# Substitutions in a nanobody designed against ribonuclease VapC

Target, the bacterial ribonuclease VapC: MANTAIHLDTCFLIRALVPGTEQDRRLRQWLREGQPLCMTSIAWTEFLCGPLKPEELVLAEQIVTVRIDYSEQDARRAAEFFNATGRRRGTLADCMIAASARERGAALVTMNVQDFQCFESFGLKLA

Starting nanobody, numbered sequentially along the chain: QVQLQESGGGLVQPGGSLRLSCAASGTIADSWLLGWYRQAPGKERELVASILFLGILSYAESVEGRFTISRDNVKNTLYLQMNSLKPEDTAMYYCRDSDTESWGQGTQVTVSS

Here is the predicted structure of the unmutated complex.
């Protein structure tokens, strides 16, 4: 049956690289299980914009083995999400991230579950 | 906090080989990243080889195919085997656990033309 890919958001990845956090422990477990870990280009861009130590970049590149391009289909879905959830300023990036995961049947892992819960009625899976 | 001490540097001719050692004061088996870095005069330190969590190896493009990182978990020692050395490999070499806050003295590698 189809695999459920995991999409990470930026904040989850940043926290997971801090030793001893719950996100660190969960990420290590997924890696031990051989779980494919993905990020949308939007989330990856946000990650790259922070100040990064060279070792953090090397680690992130090896952990996130699939970095997903943003497609026109993703854009159409993101617009549907944005329009259906109030057209609020500052939510466009969340809509884009959610749409990319939704279009691929993936589960999104986030530290900000409350920001993405509104998309579950439109088919987003949250992990 | 694990303490790391570098050794094994020296003077070699171009095309030669050298093996660096990095003795750790405690276990290094579960580190997110164990790495060898180098710094040439007037340049920033760069990560050249690393062992990642679960044993994945990573190399800078400039050394790939010539350098090999390895570790001995019984001796708590990290190694860098450097083959086909070039003058541009001349630098002070450091080992580091990603959780370490300080740098050691390093070990000098000089490749004379």
């Amino acid at each position: 049956m189809a695999n459920t890919a995991i999409h990470l958001d930026t904040c989850f990845l940043i926290r997971a690289l801090v030793p001893g956090t719950e996100q660190d422990r969960r990420l290590r477990q997924w890696l031990r299980e051989g779980q494919p870990l993905c990020m949308t280009s939007i989330a990856w861009t946000e990650f790259l914009c922070g100040p990064l130590k060279p070792e953090e970049l090397v680690l992130a590149e090896q952990i996130v083995t699939v970095r997903i391009d943003y497609s026109e289909q993703d854009a159409r879905r993101a617009a549907e999400f944005f329009n259906a959830t109030g057209r609020r300023r500052g939510t466009l990036a969340d809509c884009m991230i959610a749409a990319s995961a939704r279009e691929r049947g993936a589960a999104l892992v986030t530290m900000n579950v409350q920001d993405f819960q509104c998309f579950e009625s439109f088919g987003l899976k949250l992990a | 906090q694990v303490q790391l001490q570098e050794s094994g540097g020296g003077l070699v001719q171009p095309g030669g080989s050298l093996r660096l050692s990095c003795a750790a004061s405690g276990t290094i088996a579960d580190s997110w990243l164990l790495g060898w870095y180098r710094q040439a005069p007037g340049k920033e330190r760069e990560l050249v080889a690393s062992i990642l969590f679960l044993g994945i190896l990573s190399y800078a493009e400039s050394v790939e195919g010539r350098f090999t990182i390895s570790r001995d978990n019984v001796k708590n020692t990290l190694y860098l085997q450097m083959n086909s050395l070039k003058p541009e490999d001349t630098a002070m070499y450091y080992c580091r656990d990603s959780d370490t806050e300080s740098w050691g003295q390093g070990t000098q590698v000089t490749v004379s033309s």

Every structure and outcome below was predicted by computer, and nothing was measured in the lab.

1. The first mutant was L33I/R96F. In the starting nanobody, Leu33 of CDR1 lay against the target's Glu55, Val58 and Leu59, and Arg96 of CDR3 formed a salt bridge with Glu55. The pair ranked higher and was carried forward. Ile33 kept Glu55 and Leu59, while Phe96 found no lasting partner. In the binder's framework, Tyr37 gained contact with Glu55 and Leu47 left Val58. Repacking around Glu55 may have outweighed the lost salt bridge, but neither substitution can be credited alone.

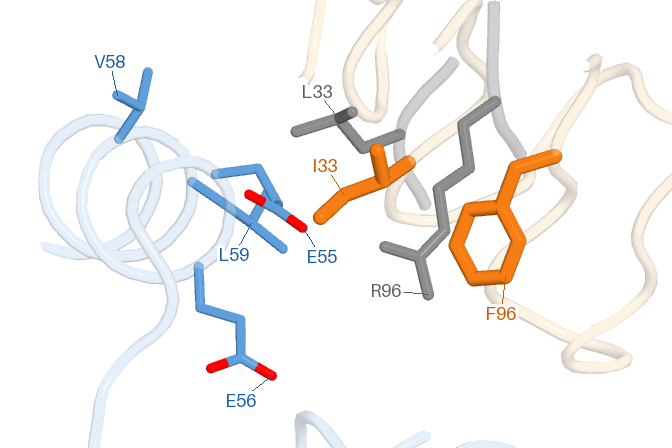
L33I/R96F near the target's Glu55, Val58 and Leu59, with old side chains in gray, new ones in orange and target residues in blue. Each close-up shows one of several predicted models, with close polar atoms joined by dashes; the description keeps to bonds found in a majority of the models.

2. D99N changed a CDR3 aspartate that touched the target's Pro19 and made a salt bridge with its Arg28. The mutant was predicted to bind far worse than the best design so far and was dropped. It could not be placed reliably on the target, leaving it unclear whether the missing charge or an altered loop shape mattered.

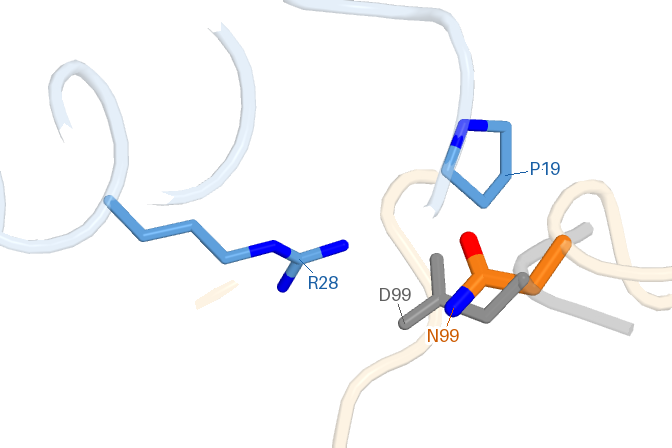
D99N with the target's Pro19 and Arg28.

3. F53W/D99V replaced the same aspartate along with Phe53 of CDR2, which rested against the target's Arg28, Leu31 and Arg32. The combination ranked far lower and was set aside. No dependable binding arrangement emerged. The larger tryptophan might crowd the target helix, or the branched valine might distort CDR3, but their effects cannot be separated.

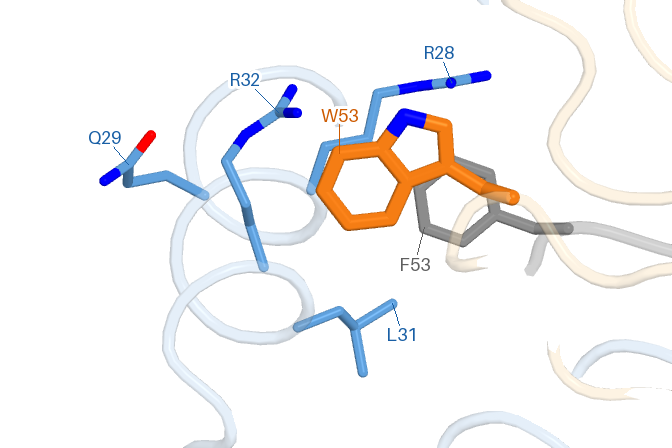
F53W with the target's Arg28, Gln29, Leu31 and Arg32.

4. L52N put an amide in place of a CDR2 leucine that contacted the target's Val58 and Gln62. It was predicted to strengthen binding and became the best design so far. Asn52 formed a hydrogen bond with Gln62, whose own amide probably favors a polar partner. Nearby contacts shifted too: the binder's Ile33 traded Leu59 for Val58, and its Leu47 reached the target's Pro54 and Glu55. The binder's Trp32 and Tyr37 lost packing against Ile63 and Glu55, respectively.

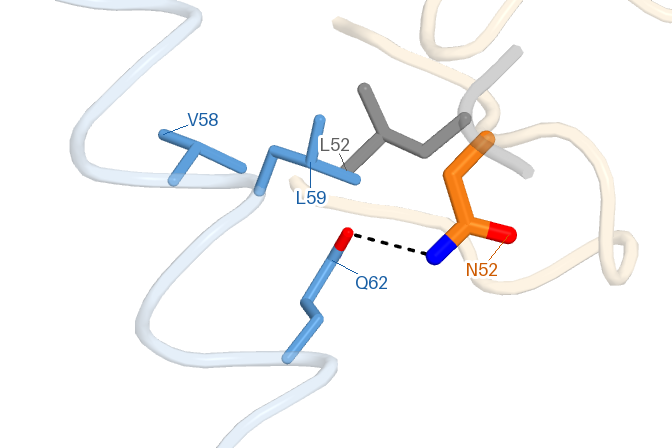
L52N with the target's Val58, Leu59 and Gln62.

5. A29S added a hydroxyl to a CDR1 alanine that had no consistent contact with the target. The substitution was predicted to be harmful and was not kept. Ser29 made no lasting contact either, and the binder's Trp32 regained the target's Ile63, so the contacts do not explain the decline.

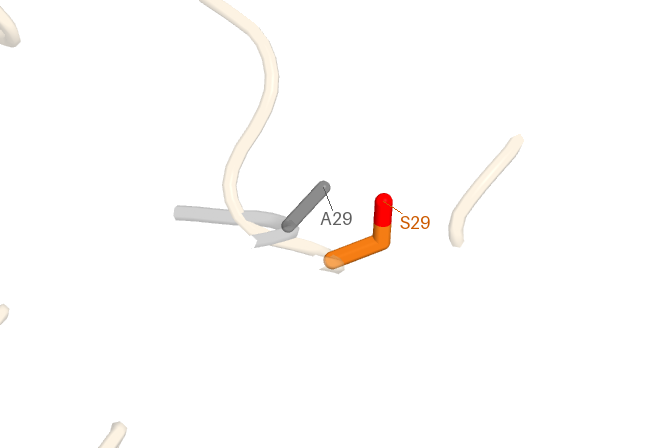
A29S, with no target residue close enough to be drawn.

6. S50K placed a long, positive side chain in CDR2, where Ser50 only grazed the target's Val58. This was predicted to weaken binding greatly, and serine stayed. Lys50 found no stable partner. The binder's Ile33 lost Glu55 and Val58, and its Tyr37 lost a hydrogen bond to Glu55, despite small gains elsewhere. A larger, charged residue here probably disturbs its neighbors' fit.

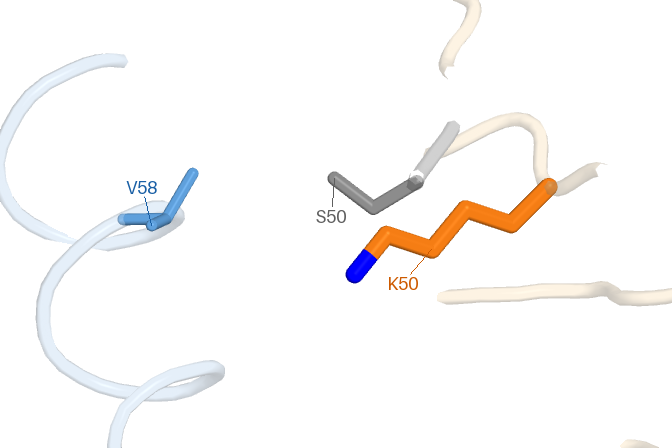
S50K with the target's Val58.

7. S50D gave the same serine, at the edge of the target's Val58, a negative charge. The mutant ranked far lower and was discarded. Asp50 did not engage the target. The binder's Ile33 slid from Val58 to Leu59 and its Leu47 lost the target's Pro54 and Glu55, although Trp32 gained Leu17 and Ile63. Since both charges fared badly, this spot beside a hydrophobic valine seems to suit a small, neutral residue.

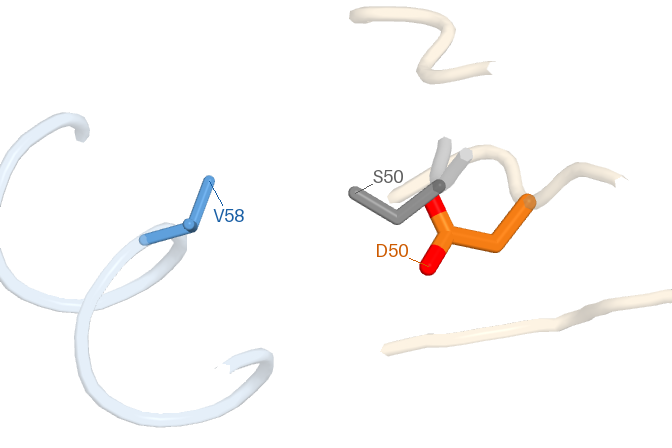
S50D with the target's Val58.

8. In I33K/S58V, the binder gave up Ile33, which lay against the target's Glu55 and Val58, and Ser58 of CDR2, which brushed Val58 and Gln62. The pair was predicted to destabilize the complex severely and went no further. Its position on the target was uncertain. Lysine could in principle pair with Glu55, but it would also bring a charge to a partly hydrophobic patch. Either substitution could be responsible.

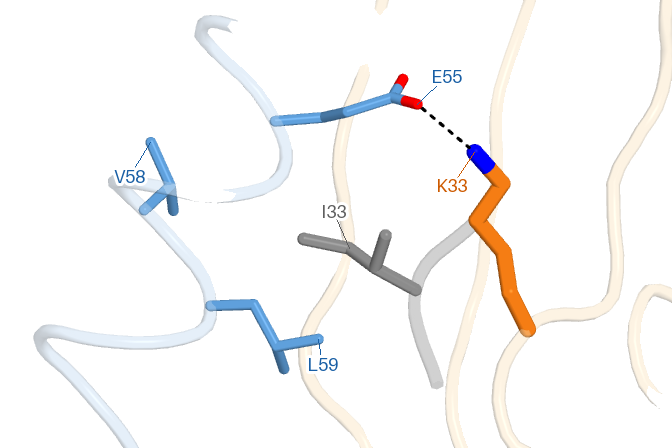
I33K with the target's Glu55, Val58 and Leu59.

9. F53L/S58G removed the binder's aromatic ring from the target's Arg28, Leu31 and Arg32, together with the serine side chain that skimmed Val58 and Gln62. Predicted binding was far worse, and neither substitution was retained. There was no trustworthy pose to inspect. Leucine lacks a flat face and glycine can loosen a backbone, so both are plausible causes.

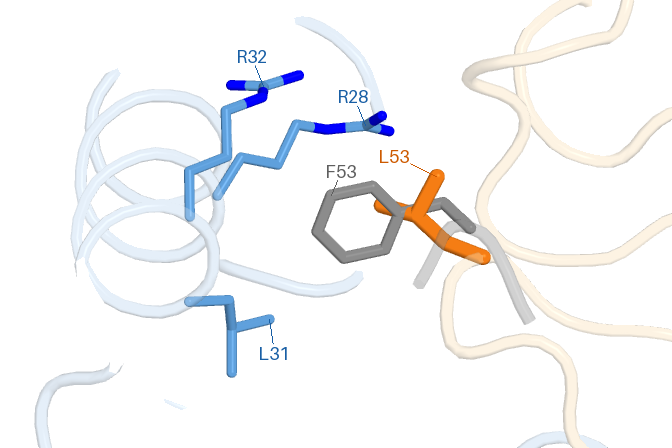
F53L with the target's Arg28, Leu31 and Arg32.

10. I56Y exchanged a CDR2 isoleucine that touched the target's Gln62 for a larger aromatic residue. It ranked lower, so isoleucine remained. Tyr56 still met Gln62 but added no partner, while the binder's Leu47 lost Glu55. The extra bulk may have nudged the nanobody without offering anything in return.

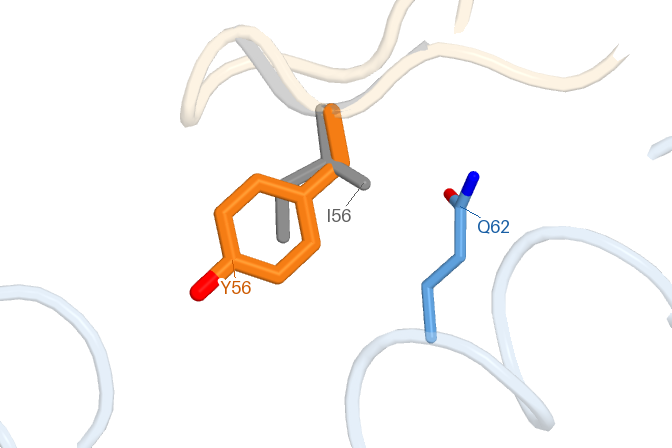
I56Y with the target's Gln62.

11. F53V altered only the binder's Phe53, the ring lying across the target's Arg28, Leu31 and Arg32. It was predicted to be very harmful and was dropped. The complex had no well-defined arrangement. Valine is hydrophobic too, which suggests that this site also requires a particular size and shape.

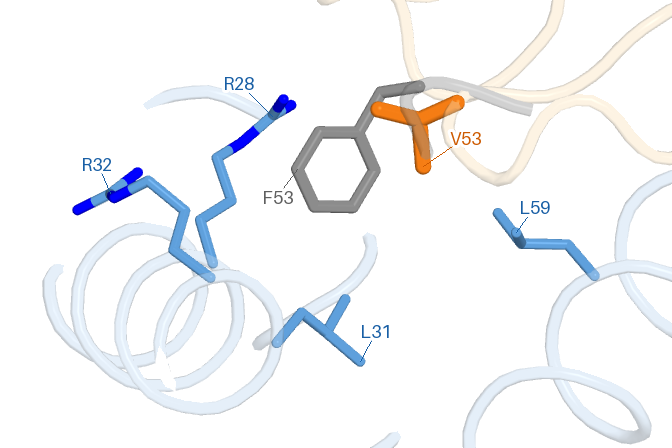
F53V with the target's Arg28, Leu31, Arg32 and Leu59.

12. F53Q offered those same three target residues a flexible, polar side chain instead of the ring. This mutant ranked far below the best design so far, which stood. Again, no reliable pose was found. Glutamine can accept hydrogen bonds from arginine, but it probably cannot match a phenyl ring's fit against the arginines' long side chains.

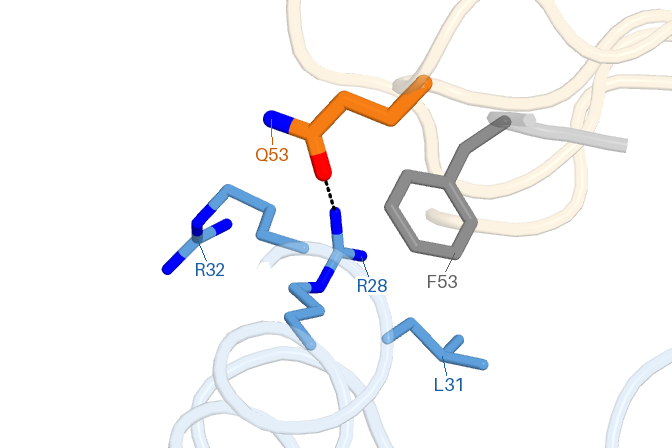
F53Q with the target's Arg28, Leu31 and Arg32.

13. D30Y replaced a CDR1 aspartate that made a backbone hydrogen bond with the target's Arg28. The mutant was predicted to bind worse and was not adopted. The bond survived, as backbone bonds often do. The binder's Trp32 gained contacts and Ile33 moved from Val58 to Leu59, while Leu47 and Phe96 lost the target's Pro54 and Glu55, respectively. A negative charge near Arg28 may have been useful, though the contacts do not establish this.

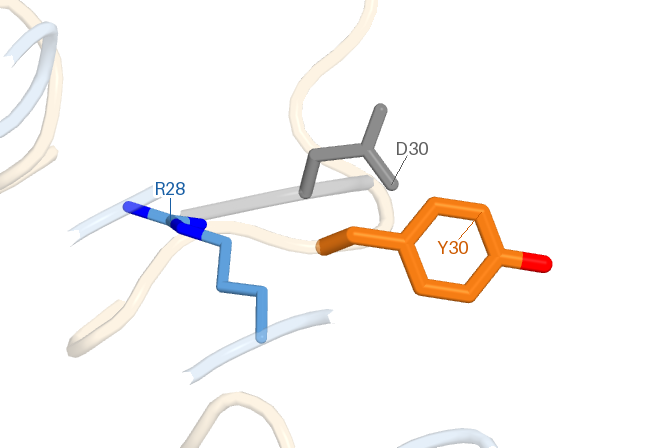
D30Y with the target's Arg28.

14. E101L put a hydrophobic residue in CDR3, where Glu101 formed a salt bridge with the target's Lys53. It was predicted to weaken binding sharply, and glutamate was kept. The mutant could not be positioned with confidence. Leucine cannot pair with lysine's charge, so it may have removed an anchor for the loop.

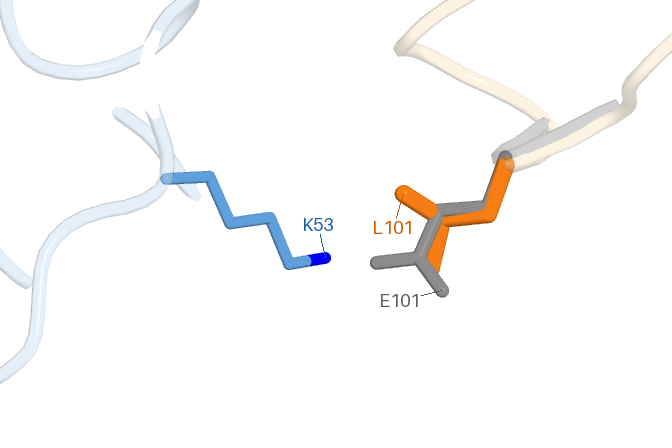
E101L laid onto the earlier design's pose, with the target's Lys53.

15. D99P returned to the binder's Asp99, which still touched the target's Pro19 and formed a salt bridge with Arg28. The substitution was predicted to stabilize the complex and was carried forward. Pro99 kept the Pro19 contact without the salt bridge. The binder's Trp32 gained Leu17 and Ile63, and its Ile33 regained Leu59. The charge was therefore dispensable in this design. Proline restricts the backbone and may hold CDR3 in a favorable shape, which asparagine would not enforce.

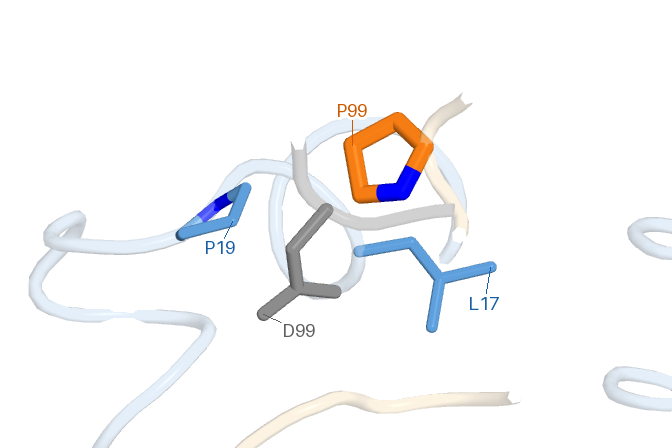
D99P with the target's Leu17 and Pro19, showing the old binder laid onto the new pose.

16. F53Y added a hydroxyl to the binder's Phe53, which now rested against the target's Arg28 and Arg32. The mutant ranked far lower and was discarded. Tyr53 kept Arg28 but lost Arg32. Elsewhere, the binder's Ile33 traded the target's Val58 for Glu56, its Leu47 lost Pro54, and its Leu54 reached Gln62. Even one extra hydroxyl appears to upset a closely matched fit.

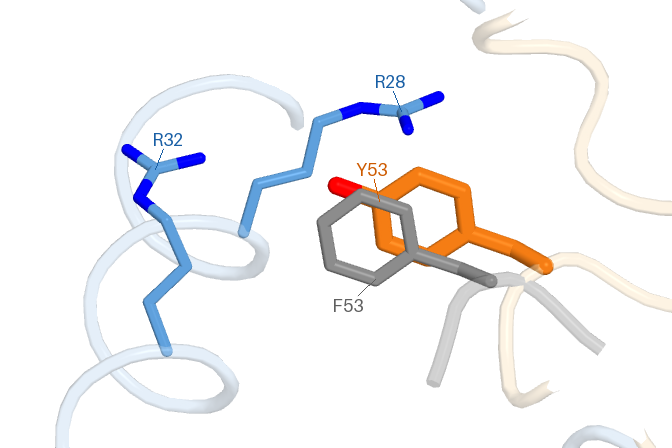
F53Y with the target's Arg28 and Arg32.

The best design overall carried L33I/L52N/R96F/D99P. It ranked far higher than the starting nanobody, and its interface was predicted with confidence.

Final nanobody: QVQLQESGGGLVQPGGSLRLSCAASGTIADSWILGWYRQAPGKERELVASINFLGILSYAESVEGRFTISRDNVKNTLYLQMNSLKPEDTAMYYCFDSPTESWGQGTQVTVSS

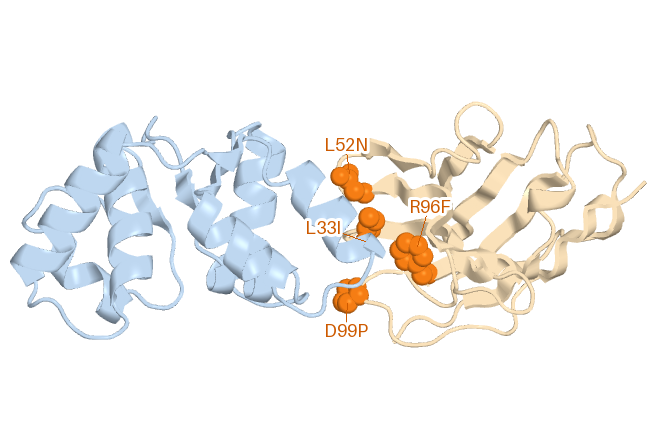
The whole final complex, with the target in pale blue, the binder in pale orange and the side chains that differ from the start as orange spheres.

Against this target, the predictions favor a hydrophobic center with well-placed polar partners around it. The binder's Trp32, which was never varied, filled that center, contacting Leu17, Leu27, Arg28, Leu31, Leu59 and Ile63 and hydrogen bonding to Asp24. Beside it, binder position 53 called for phenylalanine against Arg28 and Arg32, with Leu54 covering the target's Leu31.

Along the target helix from Pro54 to Ile63, the favored design used the binder's Ile33, Tyr37, Leu47 and Phe96 to surround Glu55, with Tyr37 supplying a hydrogen bond. The target's Gln62 was best served by an amide at binder position 52 and by isoleucine rather than tyrosine at 56. In CDR3, the predictions favor proline at 99 against the target's Pro19 and glutamate at 101, although the final contact with Lys53 was a backbone hydrogen bond involving the binder's Thr100.

They argue against either charge at binder position 50, tyrosine at 30, serine at 29, asparagine at 99, leucine at 101, and replacing Phe53, even with a close relative.